The target is a DUF3106 domain-containing protein from Synechococcaceae.

Target sequence: MAPSILRSRAVLALAGVLVLSAGSGFSKPQKGGVGGPVVDALSRLTPAQRTEYLQGLRSMEETRSAERLQQLDQAQSCLSKAGSPTAVSACWKSLMAESQKSRVAQAQQHQALAQRFGLPEGGKKKQ

Starting binder sequence: SVLLEHYQLWNRIMDSYEAQMSSLKDQIDAVEEALEDGEISAAEAKRQIQALKQQMAQLVQDTQDRLEREFDKFMARAKAQ

Predicted structure:
Amino acid sequence: MAPSILRSRAVLALAGVLVLSAGSGFSKPQKGGVGGPVVDALSRLTPAQRTEYLQGLRSMEETRSAERLQQLDQAQSCLSKAGSPTAVSACWKSLMAESQKSRVAQAQQHQALAQRFGLPEGGKKKQ
Amino acid sequence: SVLLEHYQLWNRIMDSYEAQMSSLKDQIDAVEEALEDGEISAAEAKRQIQALKQQMAQLVQDTQDRLEREFDKFMARAKAQ
Repeated sequence: MAPSILRSRAVLALAGVLVLSAGSGFSKPQKGGVGGPVVDALSRLTPAQRTEYLQGLRSMEETRSAERLQQLDQAQSCLSKAGSPTAVSACWKSLMAESQKSRVAQAQQHQALAQRFGLPEGGKKKQ
Repeated sequence: SVLLEHYQLWNRIMDSYEAQMSSLKDQIDAVEEALEDGEISAAEAKRQIQALKQQMAQLVQDTQDRLEREFDKFMARAKAQ
């Protein structure tokens, strides 16, 4: 029983997924609105604010791509020195931990960006 | 390569999990909106949200189990090299 809980790297992989999946309210129809709450929120922004929001999204994608390439480079270096199955496993677990940290951080940044501009993020803005 | 293939698979599994979890959270939000609008009772909303949260818990466990199985396959393939 205890070994499945002690598979901590799989648990770390899921932590970022939980944060990220709080992200979208796009499927929730808004009564009376055209195109739902995201479209309504975007419509309330000025053109300069929309540009700033999209630039924030672009910046996050650029960071995501750079981090993934760096993580693959680090894993390749780690694996090139691995002389045992235990060492190979440790290299891979390190890659998964770094990848999960990046997913968690990116989800938090996306949610913070959406909140800054008043956009829905998984419908948590109810009264 | 074996490493690249597993990394790509891992990302696909995580992307799929995130999409499914987002859908379940959107369904919870829809239930809460229906309650706020008076379309369903508090007892019905609680029951539906509880069922959706149970589906979310099952999705977490299923995804964890899938990640562990694919990791074990990766280690077997990497060891054979």

All structures and binding outcomes described here come from computational prediction of the complex, not from measurement.

## Candidate 1: E18D/F71M

In the starting binder, Glu18 on helix 1 forms a salt bridge with target Arg103, and Phe71 on helix 2 rests against target Trp92. The E18D/F71M variant is predicted to perform worse than the start, which remains the working design. The candidate cannot be placed reliably on the target, so its contacts are unknown. A shorter acid and a lost aromatic ring could each contribute.

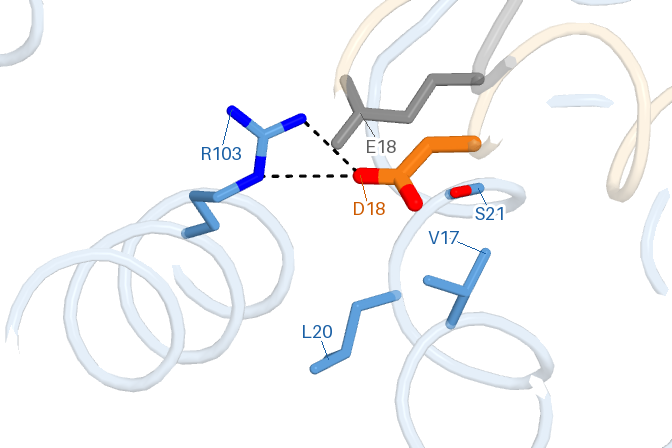
E18D, with the old side chain in gray, the new one in orange and target Val17, Leu20, Ser21 and Arg103 in blue. Each close-up shows one of several predicted models, with close polar atoms joined by dashes; a bond that most other predictions lack is treated as absent in the text.

## Candidate 2: K25S

K25S shortens a helix 1 lysine that only grazes target Gly122. Checked in silico, the substitution looks neutral and is not kept. Ser25 has no stable partner, while binder Met14 and Met21 gain contacts with target Leu14 and Leu18, respectively. The lysine apparently contributes little.

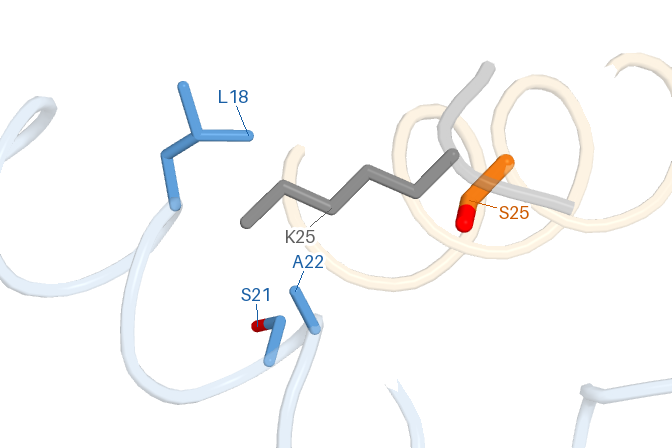
K25S, shown with target Leu18, Ser21 and Ala22.

## Candidate 3: L3F/E33D

L3F/E33D alters helix 1 at Leu3, which touches target Leu79 and Trp92, and at Glu33, which has no steady partner. The prediction classifies the pair as strongly affinity-enhancing, and this candidate becomes the working design.

In a shifted pose, Phe3 retains both contacts and adds target Ala75 and Leu95, while Asp33 remains unengaged. Binder Trp10 gains target Gln100, binder Lys79 gains target Pro85, and binder Met75 loses target Val88. The larger ring plausibly fills a hydrophobic patch more completely, although neither substitution is tested alone.

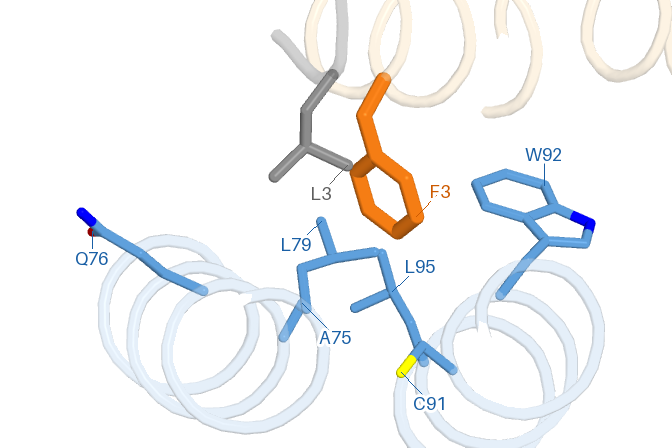
L3F among target Ala75, Gln76, Leu79, Cys91, Trp92 and Leu95.

## Candidate 4: W10M/K79F

Binder Trp10, on helix 1, spans target Trp92, Met96, Ser99, Gln100 and Arg103, while Lys79 on helix 2 touches target Pro85. As modelled, W10M/K79F makes binding far worse and is set aside. Met10 holds only target Met96, whereas Phe79 meets target Ser84, Pro85 and Val88. Losing the broad indole surface probably outweighs any packing added at position 79.

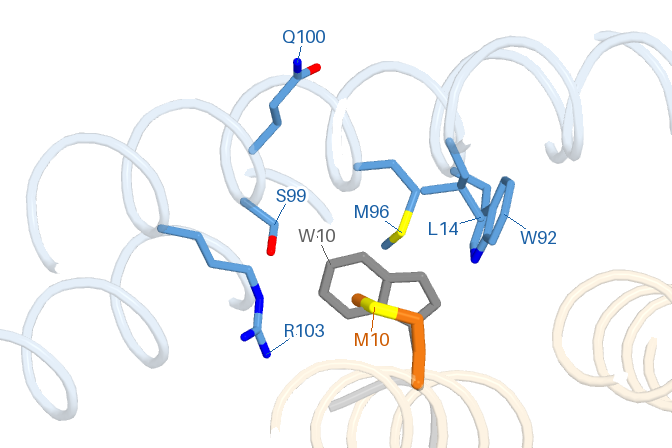
W10M beside target Trp92, Met96, Ser99, Gln100 and Arg103.

## Candidate 5: E18D/E68L

Binder Glu18 now hydrogen-bonds to target Ser21 besides pairing with target Arg103, and Glu68 on helix 2 lies against target Arg7 in a salt bridge. Given E18D/E68L, the binder is expected to bind far worse, so the working design stands. No dependable pose emerges. Weakened charge pairing is a reasonable inference, since aspartate has less reach and leucine has no charge.

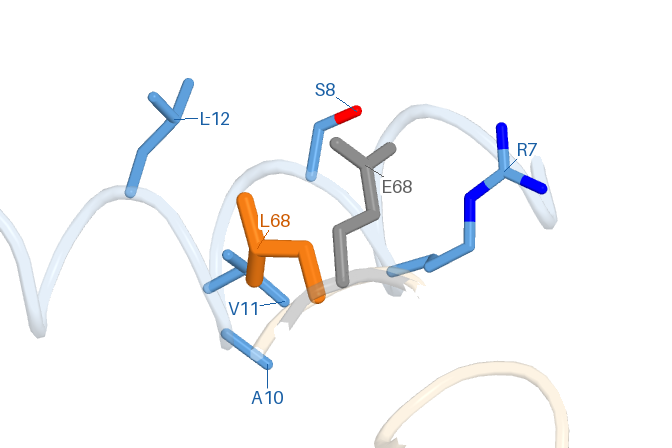
E68L laid onto the earlier design's pose, near target Arg7, Ser8 and Val11.

## Candidate 6: F3I/E18Q

F3I/E18Q replaces the binder ring that contacts target Ala75, Leu79, Trp92 and Leu95, and the acid that engages target Ser21 and Arg103. Against the target, this variant performs far worse in prediction than the working design and is dropped.

Ile3 reaches only target Leu79 and Trp92, as leucine did, and Gln18 offers target Arg103 a hydrogen bond in place of a salt bridge. The pose shifts, bringing binder Tyr7 onto target Met96 but parting binder Trp10 from target Trp92, among other losses. Reduced packing and lost charge may both matter.

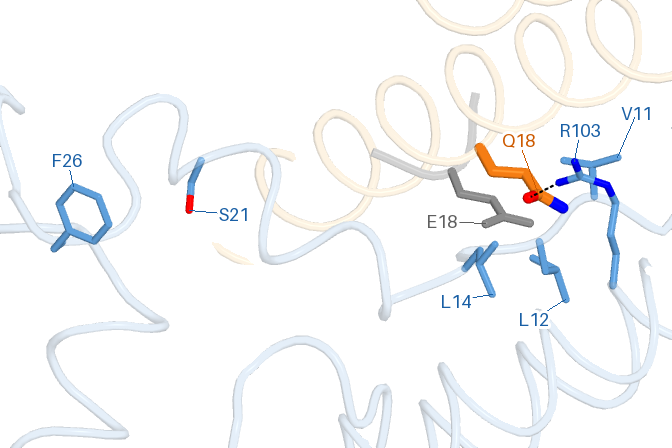
E18Q, shown with target Leu14, Ser21, Phe26 and Arg103.

## Candidate 7: D33K

D33K reverses the charge of a helix 1 residue with no lasting target contact. In silico the substitution makes little difference, and Asp33 is retained. The pose moves, but Lys33 also finds no partner, which suggests that charge here is unimportant.

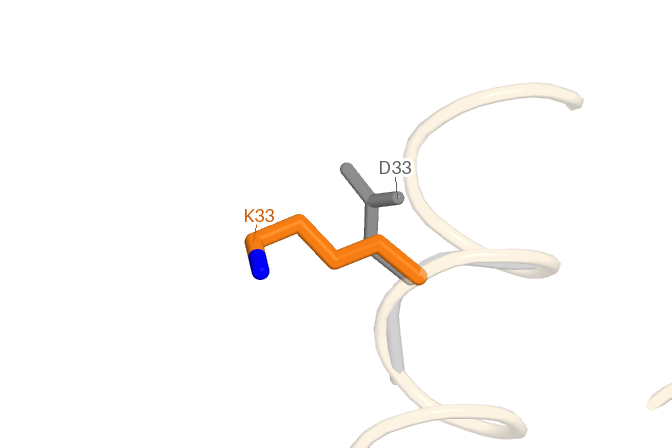
D33K, with the old binder laid onto the new pose and no target residue close enough to draw.

## Candidate 8: F3M/D15E

F3M/D15E changes binder Phe3, seated in the patch around target Leu79 and Trp92, and Asp15 on helix 1, which forms salt bridges with target Arg64 and Arg103. The pair is computed to be strongly affinity-reducing and is not carried forward. Its placement is too uncertain to assign contacts. Flexible methionine may fill the patch less well than a ring, and the longer acid may fit the arginines poorly.

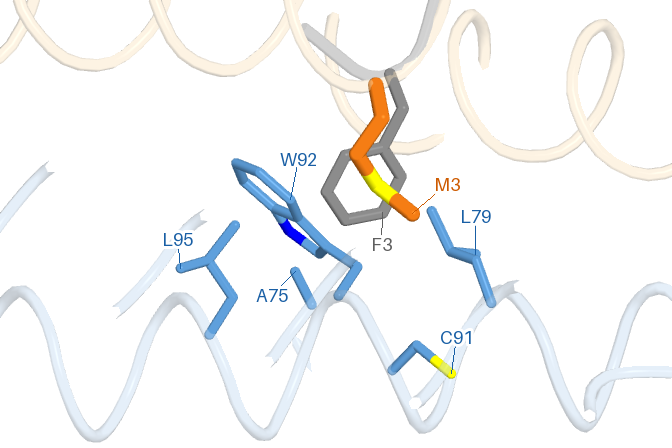
F3M laid onto the earlier design's pose, among target Ala75, Leu79, Cys91, Trp92 and Leu95.

## Candidate 9: F74I

Phe74, on binder helix 2, leans on target Trp92. In the model, F74I makes the design bind worse, so the phenylalanine stays. Ile74 makes no persistent contact, and binder Trp10, Asp29 and Lys79 lose target Trp92, Gly123 and Pro85, respectively. The shorter, branched side chain seems unable to reach the target tryptophan or support the surrounding packing.

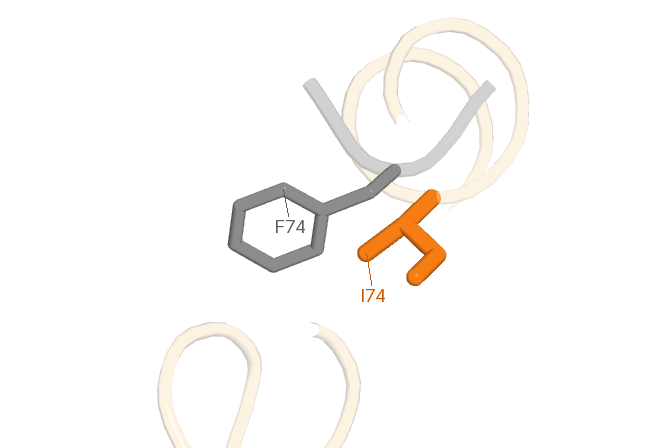
F74I, with the old binder laid onto the new pose and no target residue within drawing range.

## Candidate 10: N11E/V60F

Asn11 on binder helix 1 hydrogen-bonds to target Arg68 and Arg103, whereas Val60 on helix 2 has no regular partner. With N11E/V60F, the binder is expected to bind about as well as before, and neither substitution is adopted.

Glu11 forms salt bridges with both arginines, and Phe60 touches target Val11. The shifted pose adds packing on target Val17 and Leu18 but loses a contact with target Gly123. The contacts do not explain why these additions bring no net gain.

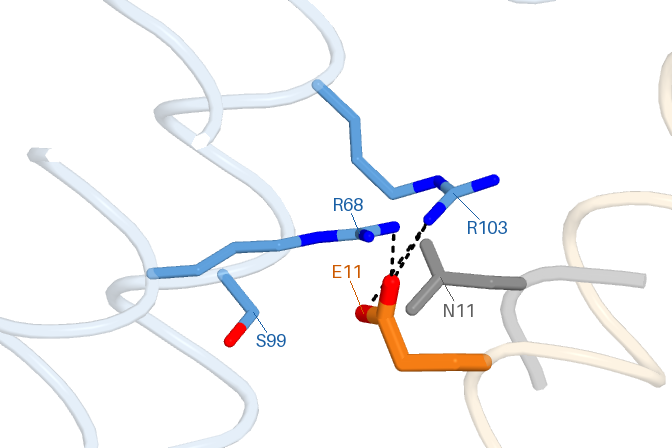
N11E beside target Arg68, Ser99 and Arg103.

## Candidate 11: H6Y

H6Y enlarges a helix 1 ring that sits against target Trp92. The variant is predicted to perform worse than the working design, which keeps His6. Tyr6 still touches the tryptophan, but the pose changes and binder Lys79 leaves target Pro85. The extra bulk may be accommodated only by displacing the binder.

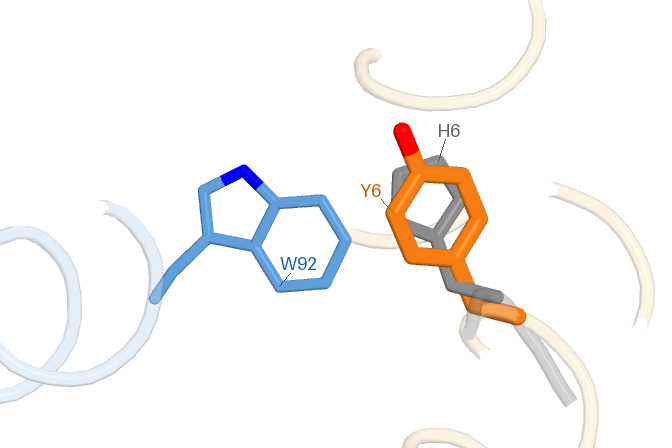
H6Y next to target Trp92.

## Candidate 12: D26R

D26R replaces a helix 1 aspartate that lightly brushes target Gly122 and Gly123. Checked computationally, it looks like an improvement and enters the working design.

Arg26 makes only glancing contacts, with target Ser24, Gly25, Phe26, Val38 and Gly122. As the pose adjusts, binder Tyr17 and Thr63 settle on target Leu14 and binder Glu18 on target Arg103, while binder Asp29 loses its packing on target Gly123. The benefit may therefore be indirect, arising from how the binder sits.

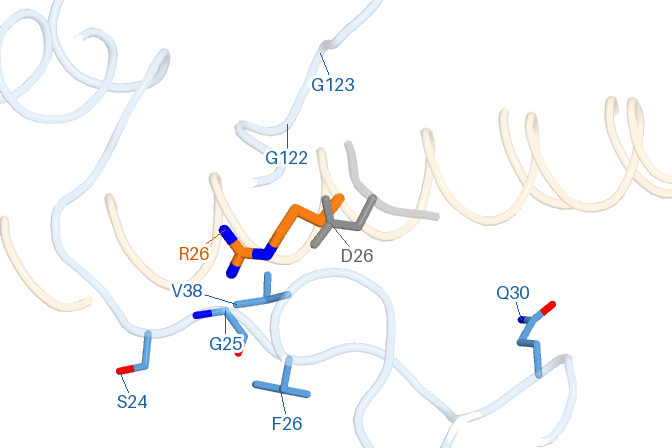
D26R near target Ser24, Gly25, Phe26, Val38, Gly122 and Gly123.

## Candidate 13: T63W

T63W puts a much larger residue on helix 2, where threonine touches target Leu14. It is classified in prediction as affinity-reducing and is discarded. Trp63 finds no stable contact, and in the altered pose binder Tyr17 also loses target Leu14, although binder Arg26 gains target Pro120. The indole is probably too large for the space threonine occupies.

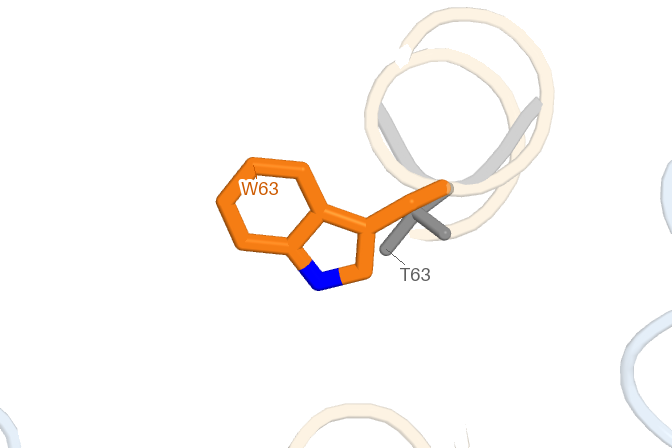
T63W, with the old binder laid onto the new pose and no target residue near enough to show.

## Candidate 14: A19I/F71L

Ala19 on binder helix 1 has no steady partner, while binder Phe71 contacts target Leu6 and Trp92. A19I/F71L makes modelled binding far worse, and the working design is unchanged.

Ile19 remains unengaged, and Leu71 keeps only the tryptophan. The pose shifts: binder Tyr7 gains a hydrogen bond to target Gln71, but binder Asp29 loses one to the backbone of target Lys124, and binder Phe3 leaves target Cys91. Loss of the ring is a plausible cause, consistent with candidate 1, though neither candidate isolates it.

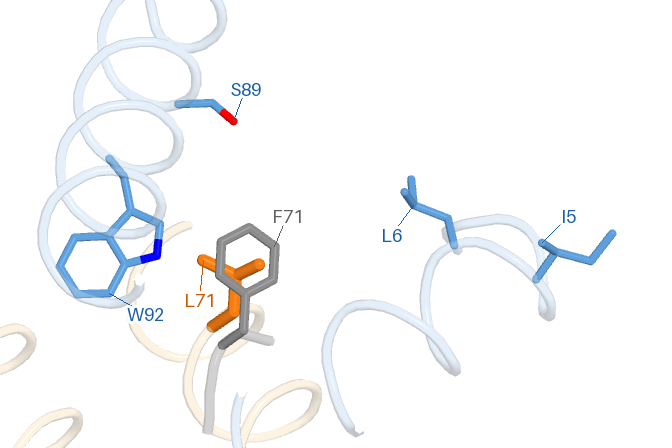
F71L among target Ile5, Leu6, Ser89 and Trp92.

## Candidate 15: D72F

Asp72, on binder helix 2, makes no sustained contact with the target. If given D72F, the binder is expected to bind worse, so the aspartate is kept. Phe72 gains no partner, and the pose shifts at the expense of contacts with target Leu14, Cys91 and Lys124. Local contacts do not explain this movement.

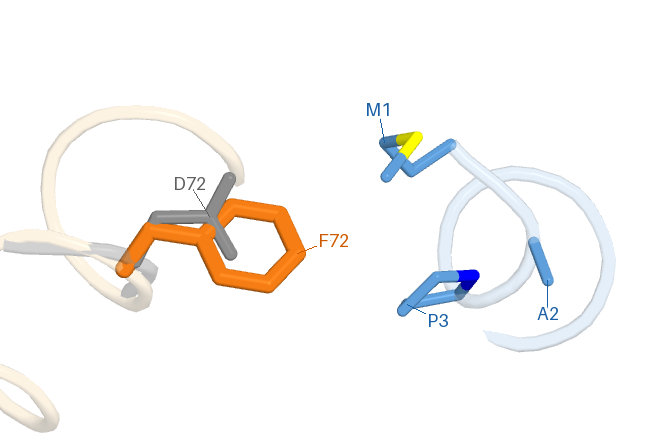
D72F, shown with target Met1, Ala2 and Pro3.

## Candidate 16: L4F/A78V

L4F/A78V enlarges Leu4 on helix 1, which touches target Leu72, and Ala78 on helix 2, which has no firm contact. The variant is predicted to perform better than the working design and replaces it.

Phe4 stays on target Leu72, and Val78 reaches target Pro85 and Val88. In the new pose, binder Asn11 and Asp15 give up contacts with target Arg68, and binder Asp29 loses its hydrogen bond to target Lys124. Added hydrophobic packing appears to outweigh these losses, but the credit cannot be divided between the substitutions.

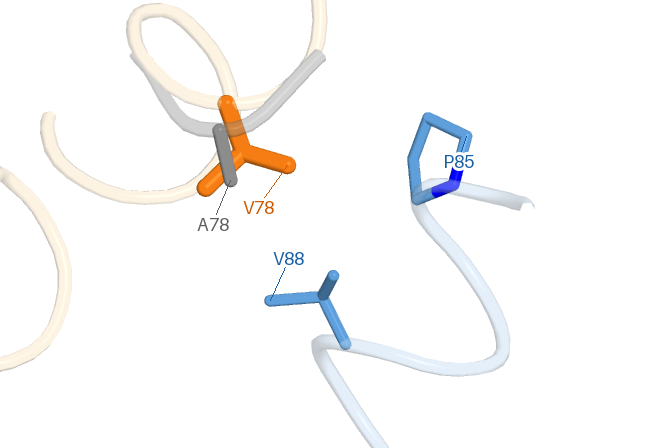
A78V beside target Pro85 and Val88.

## Candidate 17: W10F/R26N

W10F/R26N changes binder Trp10, which covers target Trp92, Met96, Ser99, Gln100 and Arg103, and binder Arg26, which skims target Gly25 and Gly122. In silico the pair looks like a step down and is not retained.

Phe10 holds only target Trp92 and Met96, and Asn26 has faint contacts with target Gln30, Glu121 and Gly122. The repositioned binder regains contacts with target Arg64 and Arg68, but its Tyr7 loses target Trp92. As with methionine, reduced coverage at position 10 is a likely cause, though removing Arg26 may contribute.

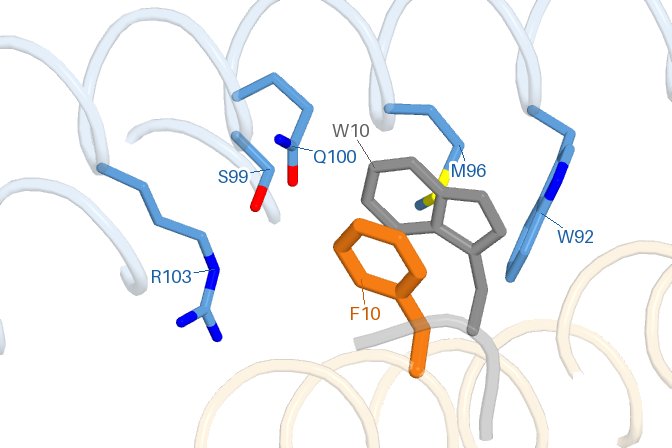
W10F alongside target Trp92, Met96, Ser99, Gln100 and Arg103.

## The final design and the target's preferences

The best design overall is candidate 16, which carries L3F/L4F/D26R/E33D/A78V. It is predicted to bind far better than the start, with a confidently modelled interface.

Final binder sequence: SVFFEHYQLWNRIMDSYEAQMSSLKRQIDAVEDALEDGEISAAEAKRQIQALKQQMAQLVQDTQDRLEREFDKFMARVKAQ

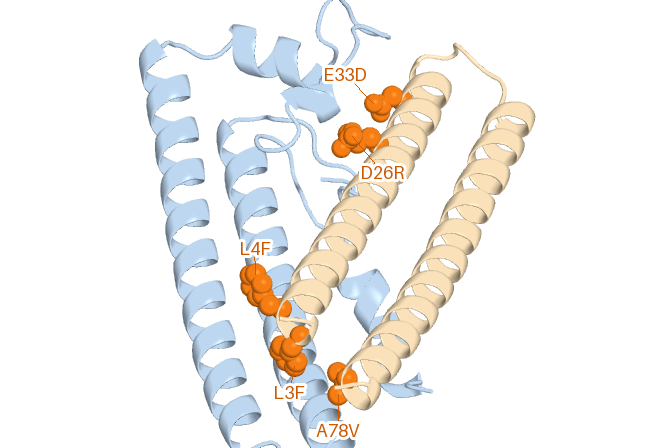
The final complex, with the target in pale blue, the binder in pale orange and side chains that differ from the start as orange spheres.

The predictions favor an aromatic cluster around target Trp92, formed by binder Phe3, His6, Tyr7, Trp10, Phe71 and Phe74. Designs with phenylalanine at position 3 and tryptophan at position 10 outrank the alternatives tried, as do those with phenylalanine at 71, although each comparison includes a second substitution. Single substitutions support phenylalanine over isoleucine at 74 and histidine over tyrosine at 6. Binder Phe4 and Val78, favored as a pair, flank the cluster with hydrophobic contacts to target Leu72, Pro85 and Val88.

The polar part of the modelled interface centers on target Arg103, which takes hydrogen bonds from binder Asn11 and salt bridges from binder Asp15 and Glu18. Every candidate that alters either acid ranks lower, again alongside another change, while glutamate at 11 appears tolerated. Elsewhere on the binder, arginine is preferred to aspartate at 26, and positions 25 and 33 seem permissive.

The predictions thus argue against shrinking the binder's core aromatics, changing the length or charge of the acids at 15, 18 and 68, and introducing bulky rings at 63 or 72. They favor added hydrophobic bulk where it meets a nonpolar target surface with room to receive it.